Side-chain edits in a minibinder directed at a lipoprotein-sorting protein

The target is the outer membrane lipoprotein-sorting protein from Wenyingzhuangia.

Target sequence: MKSIFKILFLSCCFPVMLSAQTSVKDIVDTYFKAIGGIELIDQVNTFYSVSETEINGEKLTIYNKQQKPNLKSIVINKNGKFLSKKVFNGDTGYEIIGKVKKNYTKSEIYSKIDQVSIFPEFYYLKKAVFLGKKEVMGRICNVLGVGEKRIFYDVISGLKLKGSNVKLIDGQKILQETYYIDYKEIKGIKFPVTYRSIIKNREIIYNVRSISLNRDVTISDFE

Starting binder sequence: MSARYRTIREVAAEAFADDGKPPPEEKLDEISLDLAAVIGSGNPFNFDDDSTDDGWEAAYRRSQQ

Computed backbone of the complex, before any changes:
Amino acid sequence: MKSIFKILFLSCCFPVMLSAQTSVKDIVDTYFKAIGGIELIDQVNTFYSVSETEINGEKLTIYNKQQKPNLKSIVINKNGKFLSKKVFNGDTGYEIIGKVKKNYTKSEIYSKIDQVSIFPEFYYLKKAVFLGKKEVMGRICNVLGVGEKRIFYDVISGLKLKGSNVKLIDGQKILQETYYIDYKEIKGIKFPVTYRSIIKNREIIYNVRSISLNRDVTISDFE
Amino acid sequence: MSARYRTIREVAAEAFADDGKPPPEEKLDEISLDLAAVIGSGNPFNFDDDSTDDGWEAAYRRSQQ
């Protein structure tokens, strides 16, 4: 009688131990903890970074400004000369590439209004699916998917190691992959300050020169 | 491509011209891909909100019709 009870007790425990499954919330919560914790993350209302890269031996500078909930401004200069700008102010937006301006259509605005500007993981909590595990650079990652986007979070560190998406470039669908290298702590929050983008076997390296939290951003930056 | 929008390749040809002359075609192929990556990519914090999968593609398709 007692030995049968012990056997049944062990059998009941086995299914509970095997039923645990990683969720989108678990992955995002682990990421937030890994970069500095939700309390500090919730205090970030604006973000400003200046990054540099090189194309054909020439310097490009990327000025990124973001404000909660979904405002974004990205300006790219080549050797100090304007090249492109993207703006979303929460209601409307536009892109300027070279000398041509394109206002976002209502359909494009609809797809952007639910996105979250500074920490996209808040958007993933609502829209992402867990796609299982995959190895990236010798590390096992949990993979989230949003449409054709894939985001890879290291199981051990909790940090984001890779992202990928399919882009339409001049009529052609092309996979673009980004690897997040070198994290630096700014006011208690870890941010990647070197990242590598790959497109059709070409490599582009970005170096973040500065990050400002809760300063150097005004509403006029999104007009 | 479209008369309404300039392709990334056309922007690259003008932006990376040397003394008014665009780069040779093979070099321009490389520059165009790199520029598309920089313009179309998010920075470390904008990668995933730089575009929806459908938004930019839909706008591009409309400009071609």

All structures and binding outcomes described here are computed predictions, not measurements.

G42A + S63A is predicted to be binding-neutral. The methyl group added at loop position 42 reaches the target's I74, while position 63, in the third helix, makes no lasting contact as either residue. The starting design remains the parent sequence.

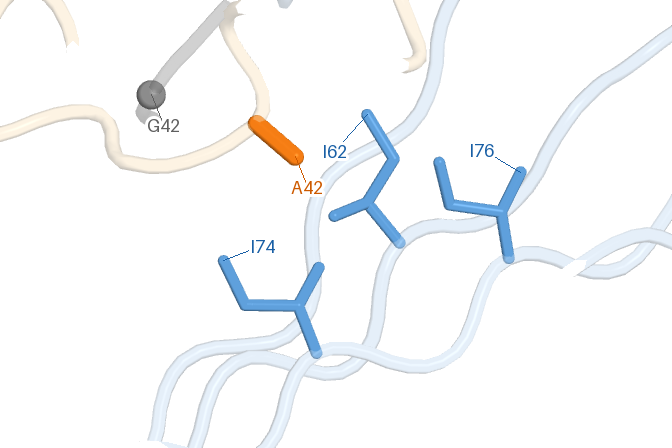
G42A beside target I62, I74 and I76, with the old side chain in gray, the new in orange and target residues in blue. In every panel, a dashed line is a polar contact in that particular model; the text follows the consensus of the predictions, so the two can differ.

Once Y5D + D49P is introduced, the design becomes a tighter binder in the model. First-helix position 5 trades packing against target K102 for a hydrogen bond to the backbone of target D170, despite their like charges. Loop position 49 gives up a backbone hydrogen bond to target K72 and only grazes Q115. The pose shifts, bringing binder R4 and T7 onto target I97. Proline may help by stiffening the loop, but neither edit is isolated. Both enter the parent sequence.

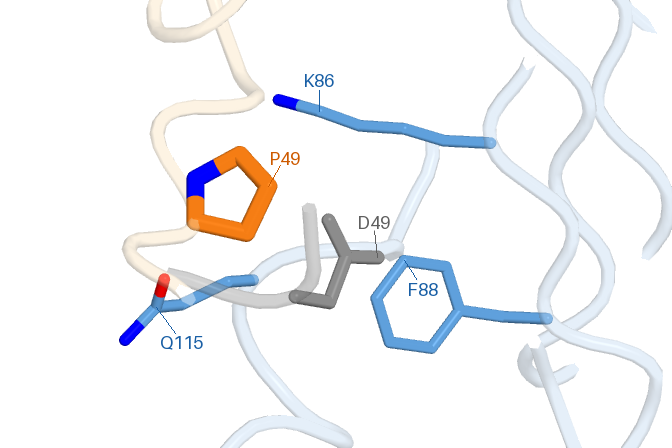
D49P near target K86, F88 and Q115, with the old binder overlaid on the new pose.

The predicted effect of T7I + G42A is a gain. Position 7 still rests on target I97 and V100, hydrophobic partners that plausibly suit isoleucine better than threonine. A42 only brushes target Q176 and Y206, and binder D48 acquires a salt bridge to target K72. The earlier neutral result with G42A points toward T7I, although the background differs. Both edits are carried forward.

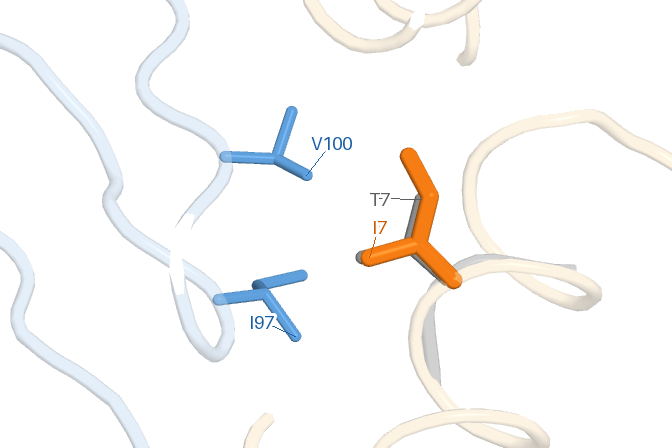
T7I with target I97 and V100.

E14D + D54S leaves predicted binding about the same. The shorter acid in the first helix keeps its salt bridge to target K81, and loop position 54 bonds to target K102 through the backbone, which serine can do equally well. The parent sequence is unchanged.

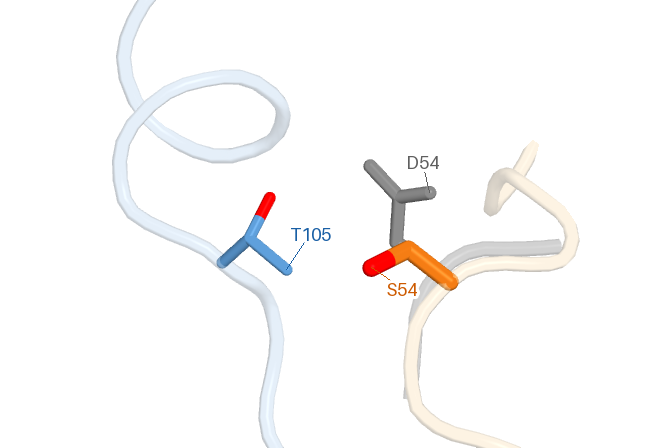
D54S near target T105.

With D34N + L35K, the design becomes a far weaker binder in the model and is discarded. In the second helix, position 34 loses its salt bridge to target R202 and its packing on I204. L35 lies against target I55, whereas lysine scarcely reaches it, and binder I31 also leaves I55. Either the lost ion pair or a charge placed beside this hydrophobic patch could be responsible.

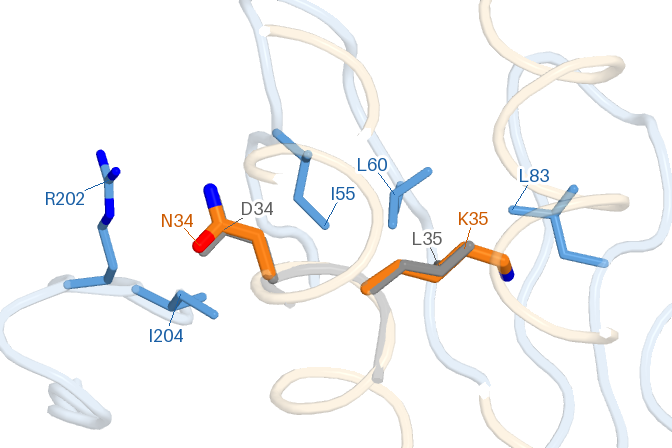
D34N + L35K with target I55, L60, L83, R202 and I204.

For I39T + D50Y, the prediction is a loss. At the end of the second helix, the smaller, more polar threonine retains target S84 and K86 but loses I97. In the loop, tyrosine forfeits the aspartate's hydrogen bond to target N165, and the salt bridge from binder D48 disappears. Either edit could carry the cost, and neither is kept.

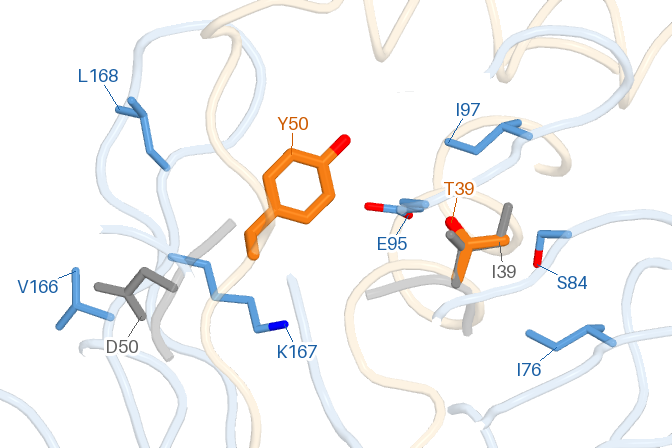
I39T + D50Y among target residues including S84, I97 and K167.

E14Q + D34S is computed to be binding-neutral and is not adopted. Both edits remove a salt bridge, to target K81 and R202 respectively, though S34 still touches target I55. These ion pairs therefore appear dispensable, which shifts suspicion for the earlier large loss toward L35K.

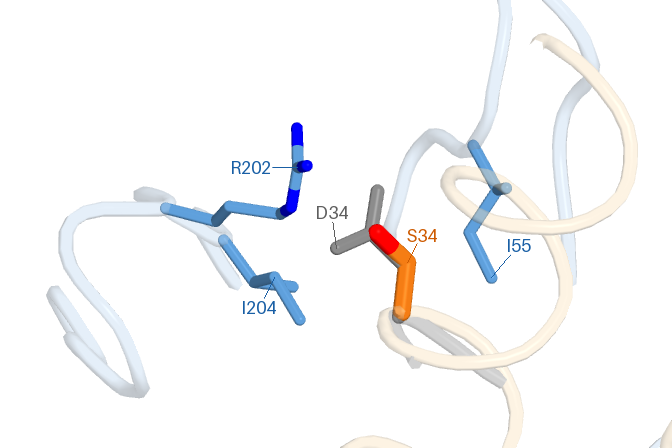
D34S with target I55, R202 and I204.

Once D34Q + L35I is introduced, the modelled binder is neither tighter nor weaker, and the parent sequence stands. Glutamine packs against target I55 and I204 without the salt bridge. Isoleucine meets I55 only lightly, much as lysine does, so the problem with L35K may be its charge more than the reduced contact.

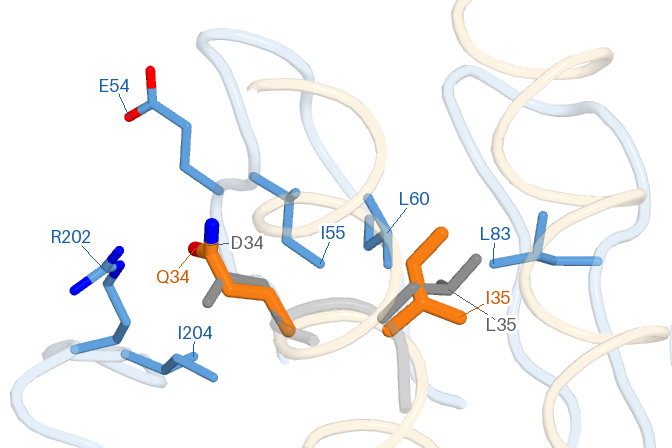
D34Q + L35I among target residues including I55, R202 and I204.

The prediction for L33E + P44D is essentially no change. Second-helix position 33 keeps target R202 but loses K200. Loop position 44 leaves target Y180 and Y195 for a salt bridge with K72, and in the shifted pose binder N43 takes over Y195. These exchanges may offset one another, and the variant is set aside.

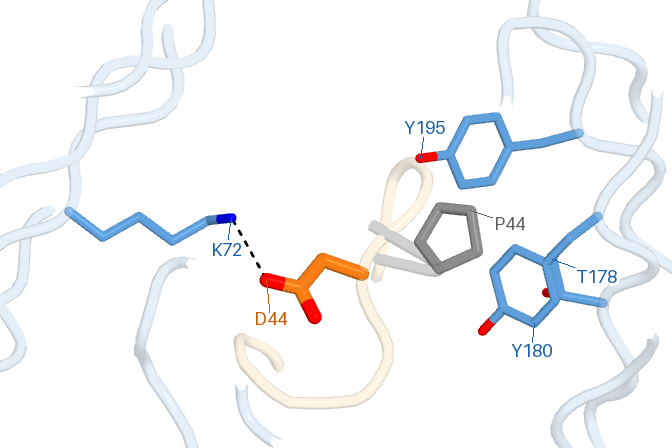
P44D with target K72, T178, Y180 and Y195.

S2N + F47L is expected to be binding-neutral and is not retained. Position 2, near the amino terminus, loses a backbone hydrogen bond to target D170. In the loop, leucine preserves the packing on target K149, adds a backbone bond to it and reaches G163, suggesting that an aromatic ring is not required.

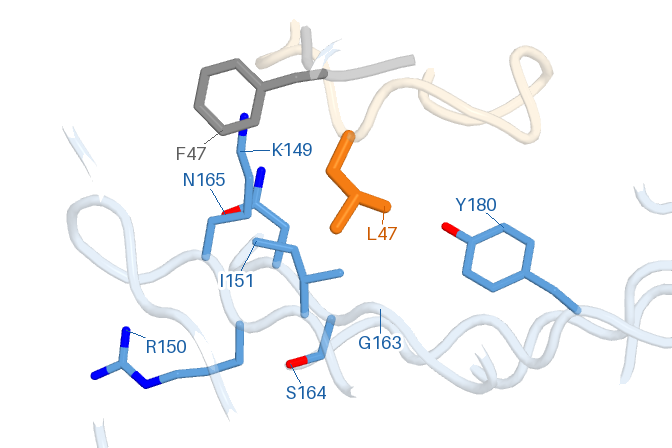
F47L among target residues including K149, G163 and Y180.

With W56R + A59R in the third helix, predicted binding weakens. The binder's W56 spans target E95, I97, V100 and K102, while arginine holds none of them. R59 leaves target K102 and just brushes Y110. Losing the broad indole surface is a likely cause, although two added cations near a lysine-rich strand may contribute. The parent sequence is kept.

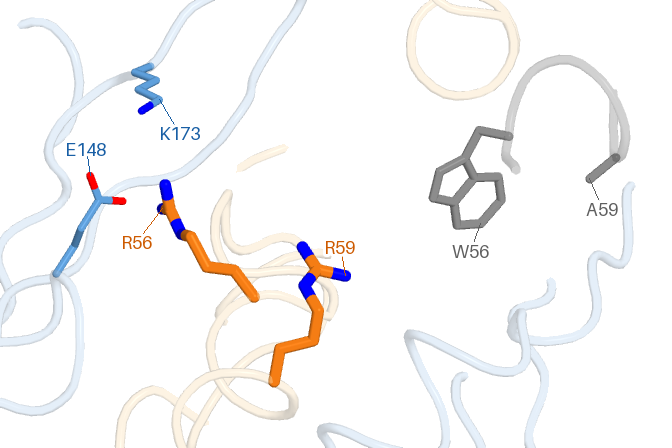
W56R + A59R near target E148 and K173, with the old binder overlaid on the new pose.

The computed outcome of I31M + D48P is a loss, so neither edit is kept. Methionine in the second helix preserves the contacts with target I55 and N56. Proline removes the salt bridge to target K72, and binder G40 and P44 lose backbone hydrogen bonds. This implicates D48P, perhaps through both charge and loop shape, without isolating it.

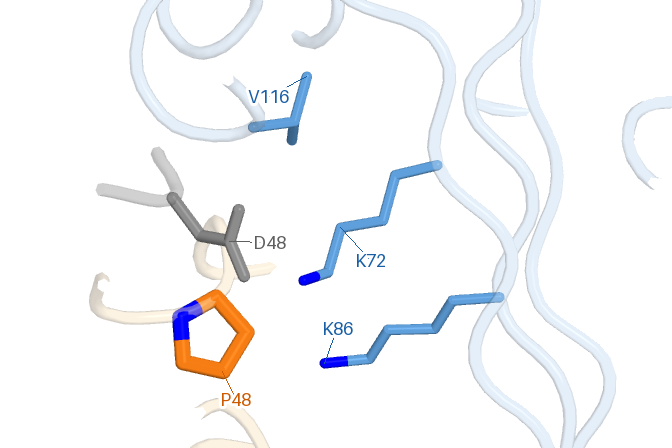
D48P with target K72, K86 and V116.

P49L + A59K is also a predicted loss and is dropped. In the parent sequence, P49 sits against target S111, K112 and Q115. Leucine keeps K112 and reaches K72, K86, F88 and Y104, while binder D48 stops packing on K72. K59 still touches target K102. The wider contacts do not explain the result, but a rearranged loop or the adjacent positive charges might.

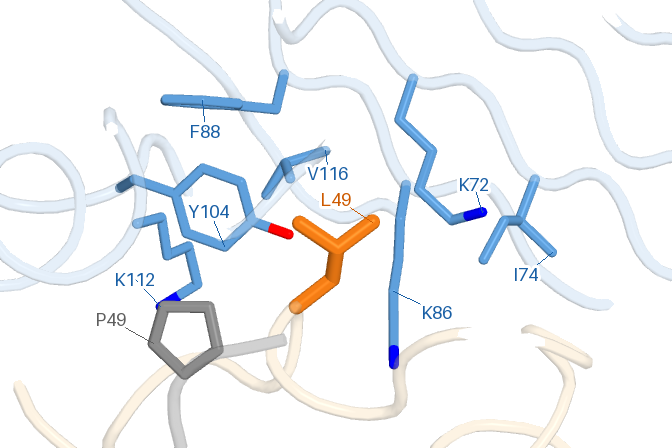
P49L among target residues including K72, K86, F88 and K112, with the old binder overlaid on the new pose.

Once I7Y + F47V is introduced, the design is modelled as a weaker binder, and the parent sequence stays. Tyrosine retains target I97 and V100 and adds a hydrogen bond to the K99 backbone. Valine loses target K149 and only grazes Q115. Since leucine is tolerated at position 47, valine may be too short, though a cost from tyrosine cannot be excluded.

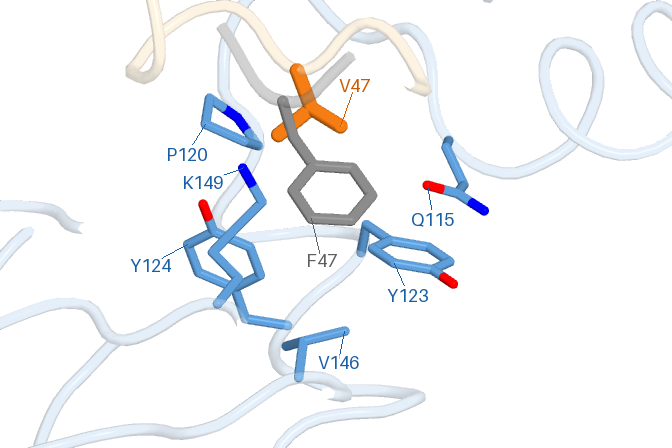
F47V among target residues including Q115, Y124 and K149.

For R4E + A59V, the prediction is a loss, and the variant is not adopted. First-helix position 4 still packs on target I97, but its salt bridge to E95 becomes a like-charge pairing, which plausibly outweighs escaping the positive charge of target K86. Position 59 moves from target K102 to V100 and may share the cost.

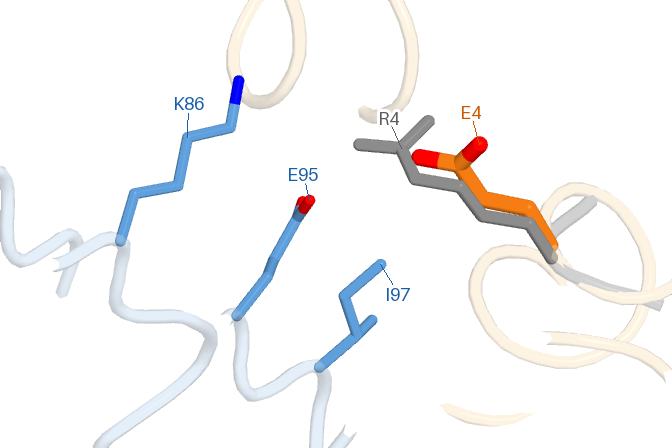
R4E with target K86, E95 and I97.

The best design carries Y5D + T7I + G42A + D49P. It has a confidently modelled interface and is predicted to bind far better than the starting design.

Final binder sequence: MSARDRIIREVAAEAFADDGKPPPEEKLDEISLDLAAVIGSANPFNFDPDSTDDGWEAAYRRSQQ

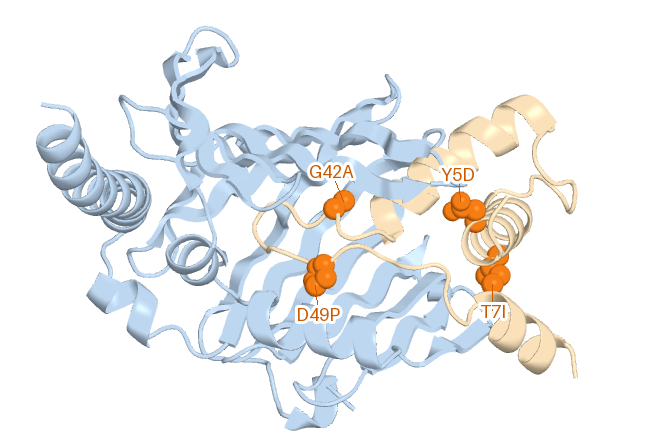
The final complex, with the target in pale blue, the binder in pale orange and side chains that differ from the start as orange spheres.

The predictions favor hydrophobic cover over two target patches. Around target I97 and V100, the preferred binder residues are I7, I39 and a large aromatic at position 56. Around target I55 and I204, binder F16, I31 and V38 supply packing, and position 35 accepts leucine or isoleucine. In the binder's loop, the predictions favor phenylalanine or leucine at 47 against target K149, proline at 49, and aspartates at 48 and 50 facing target K72 and N165. A basic residue at binder position 4 suits target E95, whereas the acids at binder positions 14 and 34 appear replaceable.

The changes to avoid, as inferred from paired edits, are positive charge at binder positions 35 and 56, an acid at 4, a polar residue at 39, a short side chain at 47 and proline at 48. Every variant that enlarges A59 is also predicted to bind less well, so alanine is the safer choice there.